User: This nanobody covers a patch of small, mostly alanine and serine side chains on the target's helices, beside a largely greasy strand. The target is a bacterial bifunctional deaminase-reductase C-terminal domain-containing protein from Mycobacteriaceae. Both chains are numbered sequentially as shown.
Target sequence: MADSDDEQAIPGPTGIQLTQLTTGAPVDSGELVDLYDYPANNEICLRANMIGSLDGAATVTGLSGGLGGDGDRAVFAAMRANADVILVGSGTARAERYHGAHLPVGVRQRRQARGQGEVPVIAVVTASGAVDPSIPLFNESEVTPIVVTTASGAANVASRVPAAQILVAENHLHAGKVDLRAALTGLHSRGLSRVLCEGGPSLLGTLLAARLVDELCLTVAPTTVGGDGGRIVSSPTEAPTAWQRVLLLADADGYLFTRHVRA
Starting nanobody sequence: QVQLVESGGGSVQAGGSLRLSCAASGYTSRIFLYAWFRQAPGKGDERVAVIVTSDGDTNYADSVKGRFTISQDNAKNTVYLQMNSLKPEDTALYYCASATLRDGFFIWDNWGQGTQVTVSS

This is the structural model for those sequences.
């Protein structure tokens, strides 16, 4: 074998090592939660969780739900199990008809033992404060949702969704825009340090441009979609960021689940 | 500490007008937003109008849009509610509130005792 491989070897740069990855041990649901834990230092840590197709589409017919599968649902639940707050753009919350978070009793007990609330709170980001009060999360959540907005947006939220908590985070240099760094500081002041961003692409683009994303998790669906559905990140300018892969999982349906930290 | 004192309530016939005042005193520089609320007999509280102190931006409940106007005089630390085209269903105890920001979070932290408005048919 070795001599045959040498005769057929493709020349390459000196010192290049490629590793053929193989399947490891199966991961049960308890281990899955542990694999997606946050640092135990009570500092802000923002993780983004996104899904895409093999050809880079973030949606099918405008919704990310068309890309998901059972493995993705399991990883999604494991990430929510560890988070203090779920951060999402208002467009995504409306399009996906967000509900408040629900967790099994055992997970709630684990969270309470660590000083967390029973479920993560949903935080919706909107500069204008023009939230859709009919979204289920505003009427069906166990924990009052937070709306992250501007000073002028706060007046809109106070009228449209009077039960919501309002976090005003405005950029002094860019009036009318949400200051996501200030928003994260405000969340942290309430003990909400384990942050899970569930998109959309524009919110993630803004977070990346501000260098606020500590971890990026991407599910790769074994599908090509075509069309013009867009990528998981939308921003007006290119801002390349290097990442280090720290976890790779696969399921029987051919999905890949990656976790990356900033390099 | 902030204190809020309402005035200007009373009885009017339907179609009439009233102007409510809410005078703020104390450490008012921290006030982010003023609001008028009302509580009708047998009903819960309704947020009628809000004004952001820094830029004067306003918002209204649908039930009062076009008839009520909230305004402020920051030099006097006073907020007003001009109520026009009053209806019997506007009968309520009207009270003002102020909100501050704590670590960015919006908190209703001062409430007035209220002033009664009665609109007869």
What holds the two together at the outset?

Advisor: Three regions of the binder share the work. In CDR1, F32 sits against the target's A151, A154 and V168. In CDR2, V50 rests on A155, and N59 hydrogen-bonds to N156 and S159. In CDR3, the backbones of G104 and F106 pair with those of V168 and I166, while the F105 ring lies among I146, L167, G186 and R190. Everything here, complexes and outcomes alike, is computed from models, not measured.

User: Start with D57G in CDR2 and F106H in CDR3. Do these mutations leave the binding affinity of the binder intact?

Advisor: No, predicted affinity drops sharply. In the parent sequence, D57 only grazes the target's S152, whereas F106 packs on I166 and pairs with its backbone. With both mutations, the model settles on no reliable placement for either residue. A polar histidine ring probably suits greasy I166 poorly, but the two changes can't be separated. The parent sequence stays.

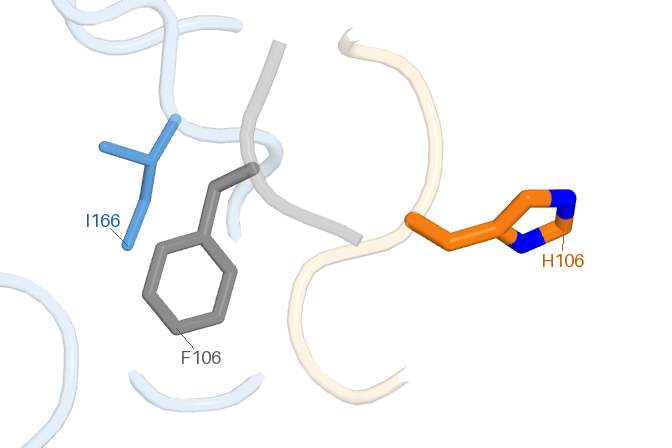
F106H in orange over the earlier phenylalanine in gray, with the target's I166 in blue; the variant is laid onto the earlier design's pose. Each close-up shows one of several predicted models, with close polar atoms joined by dashes; a bond that most other predictions lack is treated as absent in the text.

User: Now two CDR2 mutations, V50Y and V52W. Does the pair give this binder better affinity for the target than the parent sequence has?

Advisor: No, much poorer affinity is predicted. V50 packs on the target's A155, and V52 lightly touches A151 and A155. Once both become large aromatics, neither has a trustworthy modeled position. The likely problem is size: two bulky rings replace two compact side chains over a surface of small residues. The parent sequence is again unchanged.

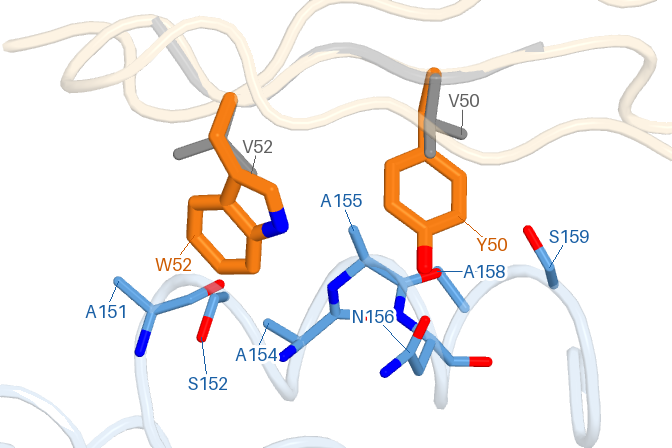
V50Y and V52W, laid onto the earlier design's pose, with target residues A151, S152, A154, A155, N156, A158 and S159.

User: Next, I31V in CDR1 with F106V in CDR3. Could you say whether the binder then attaches to the target better than before?

Advisor: Yes, it is predicted to attach far better. V106 keeps what F106 had: backbone pairing with the target's I166 and packing against its side chain. Residue 31 has no steady contact before or after. A smaller apolar side chain evidently can serve beside I166, but the listed contacts don't explain so large a gain, nor say which mutation brings it. Both mutations join the parent sequence.

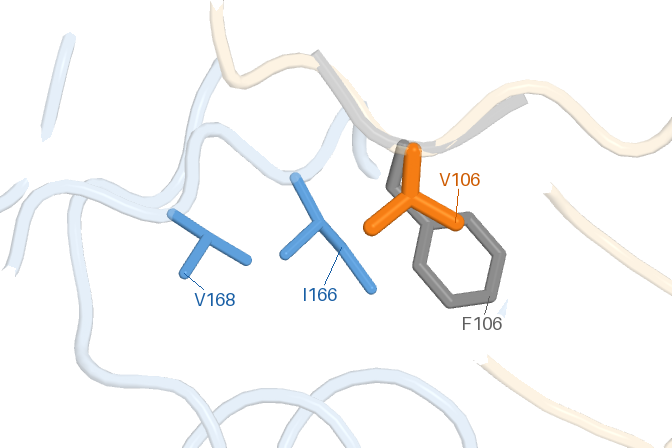
F106V beside the target's I166 and V168.

User: Take R30S in CDR1 and D55V in CDR2. Is this variant predicted to be the better binder here?

Advisor: Yes, predicted better. Neither R30 nor D55 has a steady contact in the parent sequence. S30 still has none, while V55 now brushes the target's S152. Nearby, V52 packs on A155 and D57 hydrogen-bonds to S152. Swapping a charged side chain for a small apolar one plausibly helps CDR2 settle on this surface, though R30S could contribute too. Both mutations are carried forward.

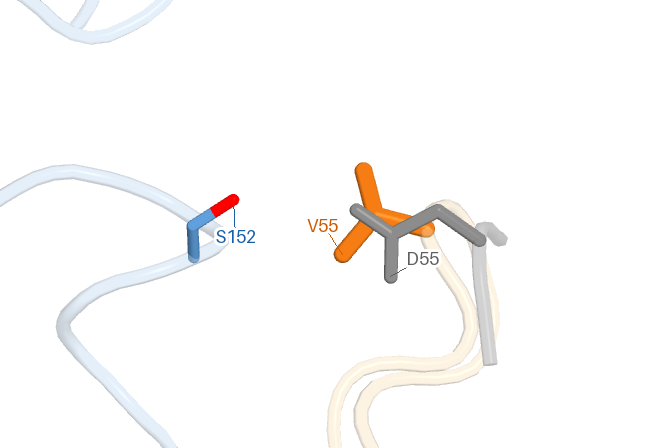
D55V in CDR2, with the target's S152.

User: What about N59K in CDR2 with F105L in CDR3? Do they leave the binding affinity intact?

Advisor: No, affinity is predicted to fall steeply. N59 packs on the target's A155, N156 and S159 and hydrogen-bonds to the last two; K59 keeps only packing on A155 and N156. F105 touches I146, L167, G186 and R190, but L105 holds on to R190 alone. A new backbone hydrogen bond from R102 to R190 doesn't make up for this. Leucine is probably too small to replace the ring, and the lysine may add to the loss. The parent sequence stands.

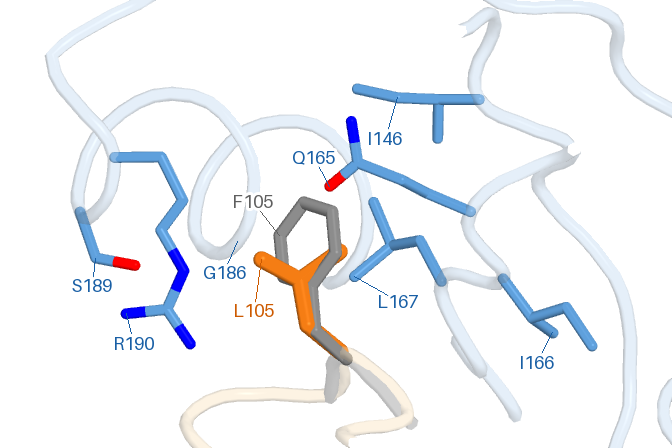
F105L, with target residues I146, Q165, I166, L167, G186, S189 and R190.

User: Then D57A in CDR2 and W108F in CDR3. Do they give better affinity for the target than the parent sequence has?

Advisor: Yes, better affinity is predicted. D57 both hydrogen-bonds to the target's S152 and packs on it; A57 gives up the bond but keeps the packing. Its neighbor V55 now packs on A151 and S152. Residue 108 makes no steady contact in either form. A small, uncharged residue seems to fit here even at the cost of a hydrogen bond, although W108F may have a share in the gain. The parent sequence takes up both.

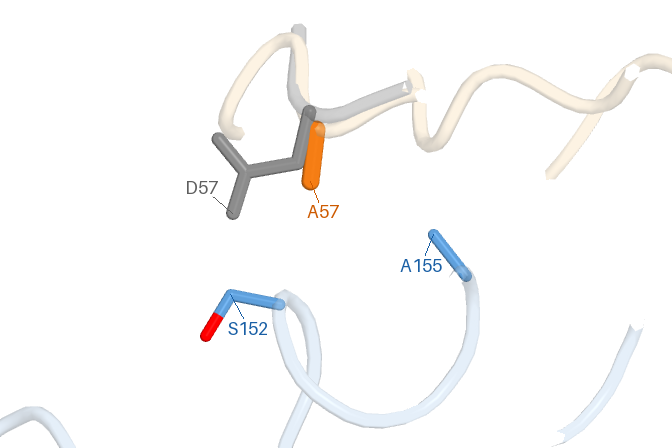
D57A in CDR2, with the target's S152 and A155.

User: Consider F32L in CDR1 with D103S in CDR3. Does the binder attach to the target better than before?

Advisor: No, it is predicted to attach much less well. F32 packs on the target's A151, A154 and V168, while L32 merely grazes A151 and V168. D103 packs on S189; S103 makes only light contacts there and with L167 and G186. CDR2 also loses touch, V50 with A158 and V55 with A151. Leucine likely fills less of the space the aromatic ring occupies, but the serine's part is unknown. The mutations are dropped.

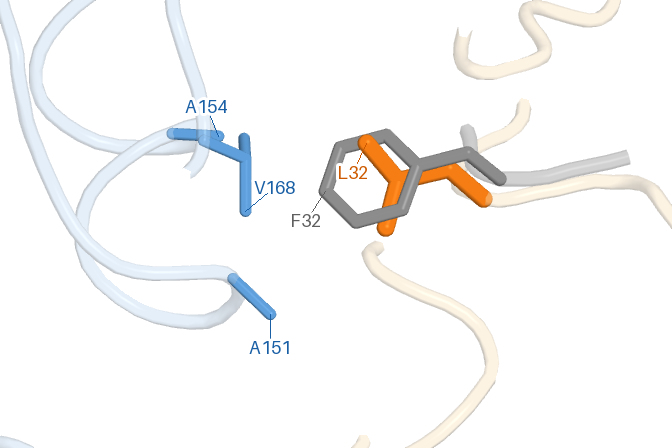
F32L in CDR1, with the target's A151, A154 and V168.

User: Suppose F32 becomes tyrosine, F32Y, alongside F105S. Is that variant predicted to be the better binder?

Advisor: No, predicted far worse. In the parent sequence, F32 packs on A151, A154 and V168 of the target, and F105 on I146, Q165, L167, G186 and R190. With both mutated, neither position can be modeled with confidence. Serine is small and polar, a likely poor stand-in for a ring in greasy surroundings, but this pair alone can't assign the blame. The parent sequence remains.

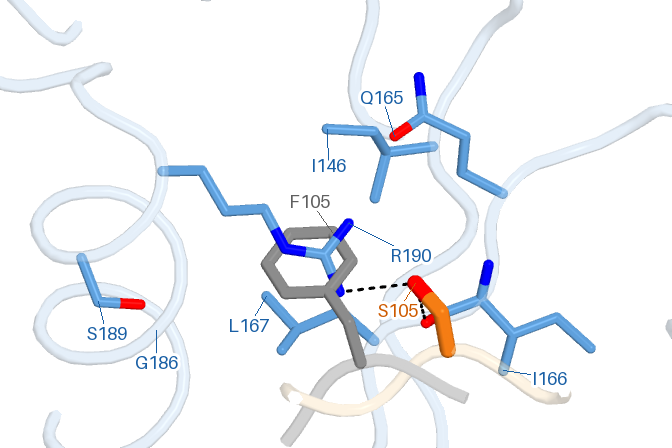
F105S in CDR3, with target residues I146, Q165, I166, L167, G186, S189 and R190.

User: Try F32Y again, this time with S54M in CDR2. Do these leave the binding affinity intact?

Advisor: No, affinity is predicted to drop, though less drastically. Y32 still packs on the target's A151 and V168 but loses A154. S54 lightly touches A151, and M54 has no steady contact. V55 also stops packing on S152. Tyrosine keeps the aromatic ring but adds a polar hydroxyl, which may sit less comfortably against apolar neighbors; S54M could matter as well. Neither mutation is kept.

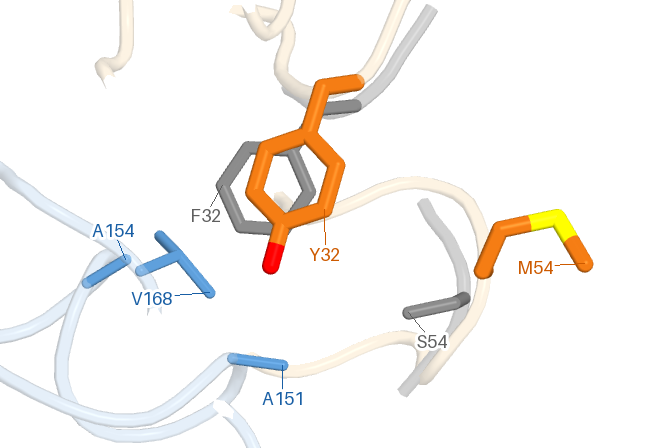
F32Y and S54M, with the target's A151, A154 and V168.

User: In CDR3, D103N and F105V together: do they give better affinity than the parent sequence has?

Advisor: No, much poorer affinity is predicted. N103 packs on the target's S189 just as D103 does. V105, however, packs only on Q165, losing I146, L167, G186 and R190. Valine is apolar but much smaller than phenylalanine, so lost contact area is the probable reason. The parent sequence is retained.

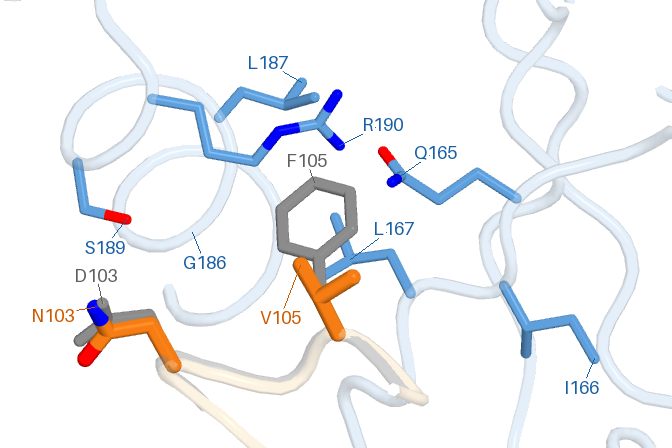
D103N and F105V, with target residues Q165, I166, L167, G186, L187, S189 and R190.

User: And a larger ring at that position, F105W, with V52L in CDR2? Does the binder attach better than before?

Advisor: No, it is predicted to attach less well. W105 packs on the target's I146, L167, G186, L187 and R190, and gains hydrogen bonds to S189 and to the backbone of G186. Yet L52 keeps A155 and loses A151, while V55 and A57 no longer pack on the helix surface, though V50 picks up S159. The bulkier side chains may disturb the fit in CDR2, but which mutation does so is unclear. Both are left out.

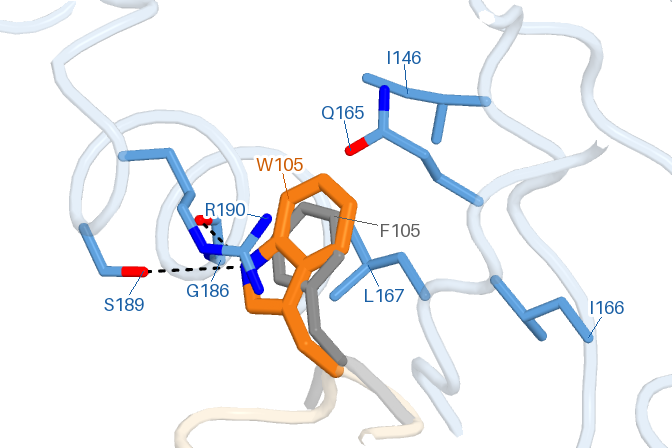
F105W, with target residues I146, Q165, I166, L167, G186, S189 and R190.

User: Now D103L and G104L, side by side in CDR3. Is this variant predicted to be the better binder?

Advisor: No, predicted worse. L103 still packs on the target's S189. L104 keeps the backbone pairing with V168 and even adds packing on L167 and A182, but F105 loses its contact with G186. One reading is that added bulk beside F105 disturbs its seat. The two leucines can't be told apart, and the parent sequence doesn't change.

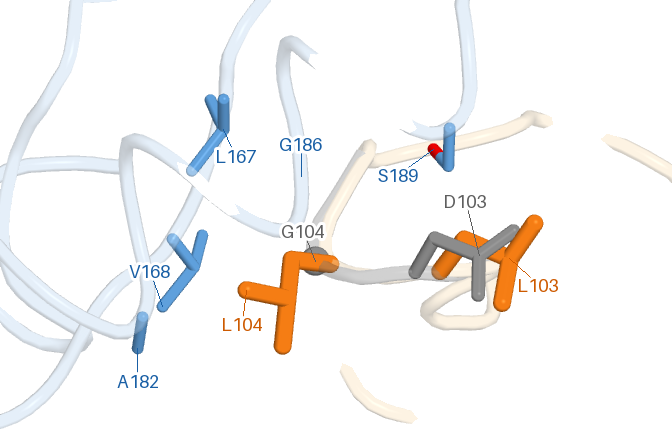
D103L and G104L, with the target's L167, V168, A182, G186 and S189.

User: Pair N59M in CDR2 with F105T in CDR3. Do they leave the binding affinity intact?

Advisor: No, a large loss of affinity is predicted. N59 packs on the target's A155, N156 and S159 and hydrogen-bonds to N156, a bond methionine's side chain is poorly suited to replace. F105 fills its greasy site, where threonine is smaller and more polar. The model places neither new residue confidently, so their separate effects stay unknown. Both mutations are rejected.

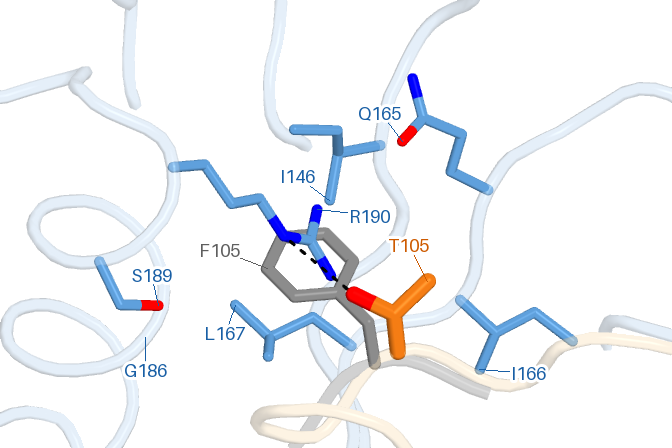
F105T, with target residues I146, Q165, I166, L167, G186, S189 and R190.

User: D103N comes back, now with I107V in CDR3. Does this pair give better affinity than the parent sequence has?

Advisor: No, about equal affinity is predicted. N103 packs on the target's S189 as D103 does, and V107 grazes R190 just as I107 does. Both swaps are close in size, and the contacts hold. This suggests D103N is tolerated, which points to F105V as the main fault when those two were combined. With no gain, the parent sequence stays.

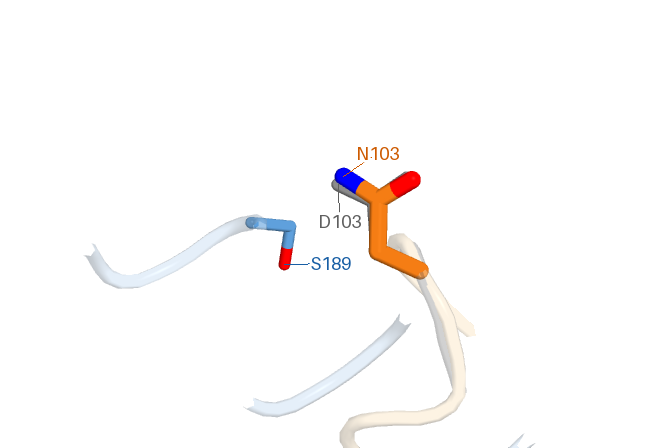
D103N, with the target's S189.

User: F32I in CDR1 with S54G in CDR2: does the binder attach to the target better than before?

Advisor: No, it is predicted to attach far less well. F32 packs on the target's A151, A154 and V168, whereas I32 only skims A151. G54 loses the light touch S54 has on A151, and V55 lets go of A151 too. Isoleucine is greasy but lacks the ring, which probably costs coverage; S54G may add to the harm. The parent sequence holds.

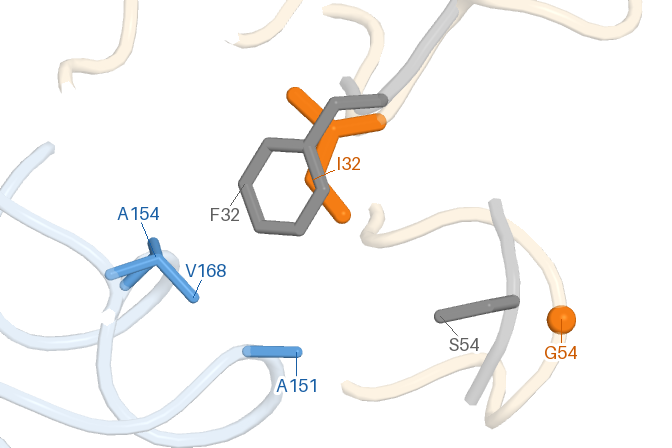
F32I and S54G, with the target's A151, A154 and V168.

User: And F32I with N59T in CDR2? Is that predicted to be the better binder?

Advisor: No, predicted much worse. I32 has no steady contact with the target at all. T59 does rather well by comparison: it packs on A155, N156 and S159 and hydrogen-bonds to the backbone of A155, though the bond to N156 is gone. V55 and A57 also lose their packing on A151 and S152. Losing the ring at 32 is the likelier cause, but N59T isn't cleared. The parent sequence is unaltered.

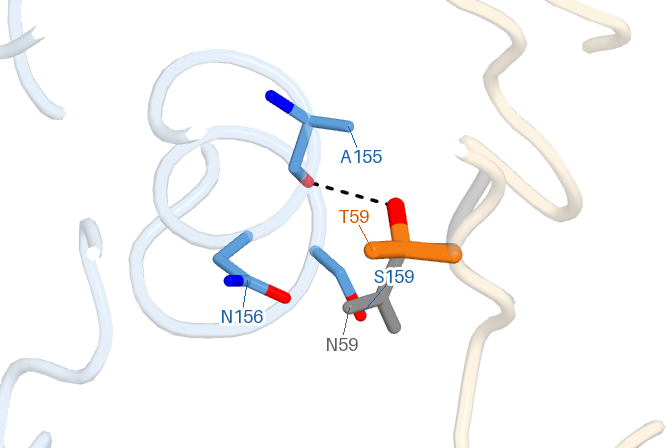
N59T, with the target's A155, N156 and S159.

User: So which sequence comes out best?

Advisor: The parent sequence carrying I31V, F106V, R30S, D55V, D57A and W108F, predicted to bind far better than the starting nanobody.
Best sequence: QVQLVESGGGSVQAGGSLRLSCAASGYTSSVFLYAWFRQAPGKGDERVAVIVTSVGATNYADSVKGRFTISQDNAKNTVYLQMNSLKPEDTALYYCASATLRDGFVIFDNWGQGTQVTVSS

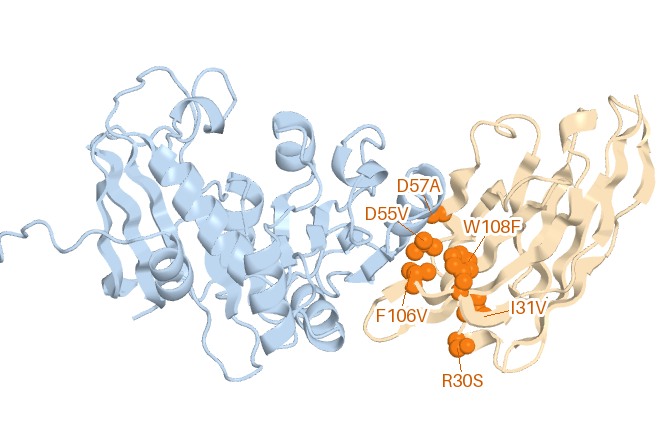
The whole complex, target in pale blue and binder in pale orange, with the side chains that differ from the start as orange spheres.

User: What does this target want from a binder?

Advisor: The predictions favor an aromatic anchor at each side of the patch. At 32, phenylalanine covers A151, A154 and V168; leucine, isoleucine and tyrosine all come out poorer, though always alongside another mutation. At 105, phenylalanine fits among I146, Q165, L167, G186 and R190. Smaller replacements lose contacts or a confident placement, and tryptophan doesn't improve matters in its one pairing.

Between these anchors, the helix surface favors compact side chains: valine at 50, 52 and 55, and alanine at 57. Large aromatics at 50 and 52 together are best avoided. N59 is worth keeping for its polar contacts with N156 and its packing on A155 and S159, although no variant tests it alone.

Along the strand, G104 and V106 supply backbone pairing to V168 and I166. A small apolar residue suits 106, while histidine there looks risky. Position 103 accepts aspartate or asparagine against S189. The gains at 55, 57 and 106 each arrive with a second mutation, so their individual credit remains open.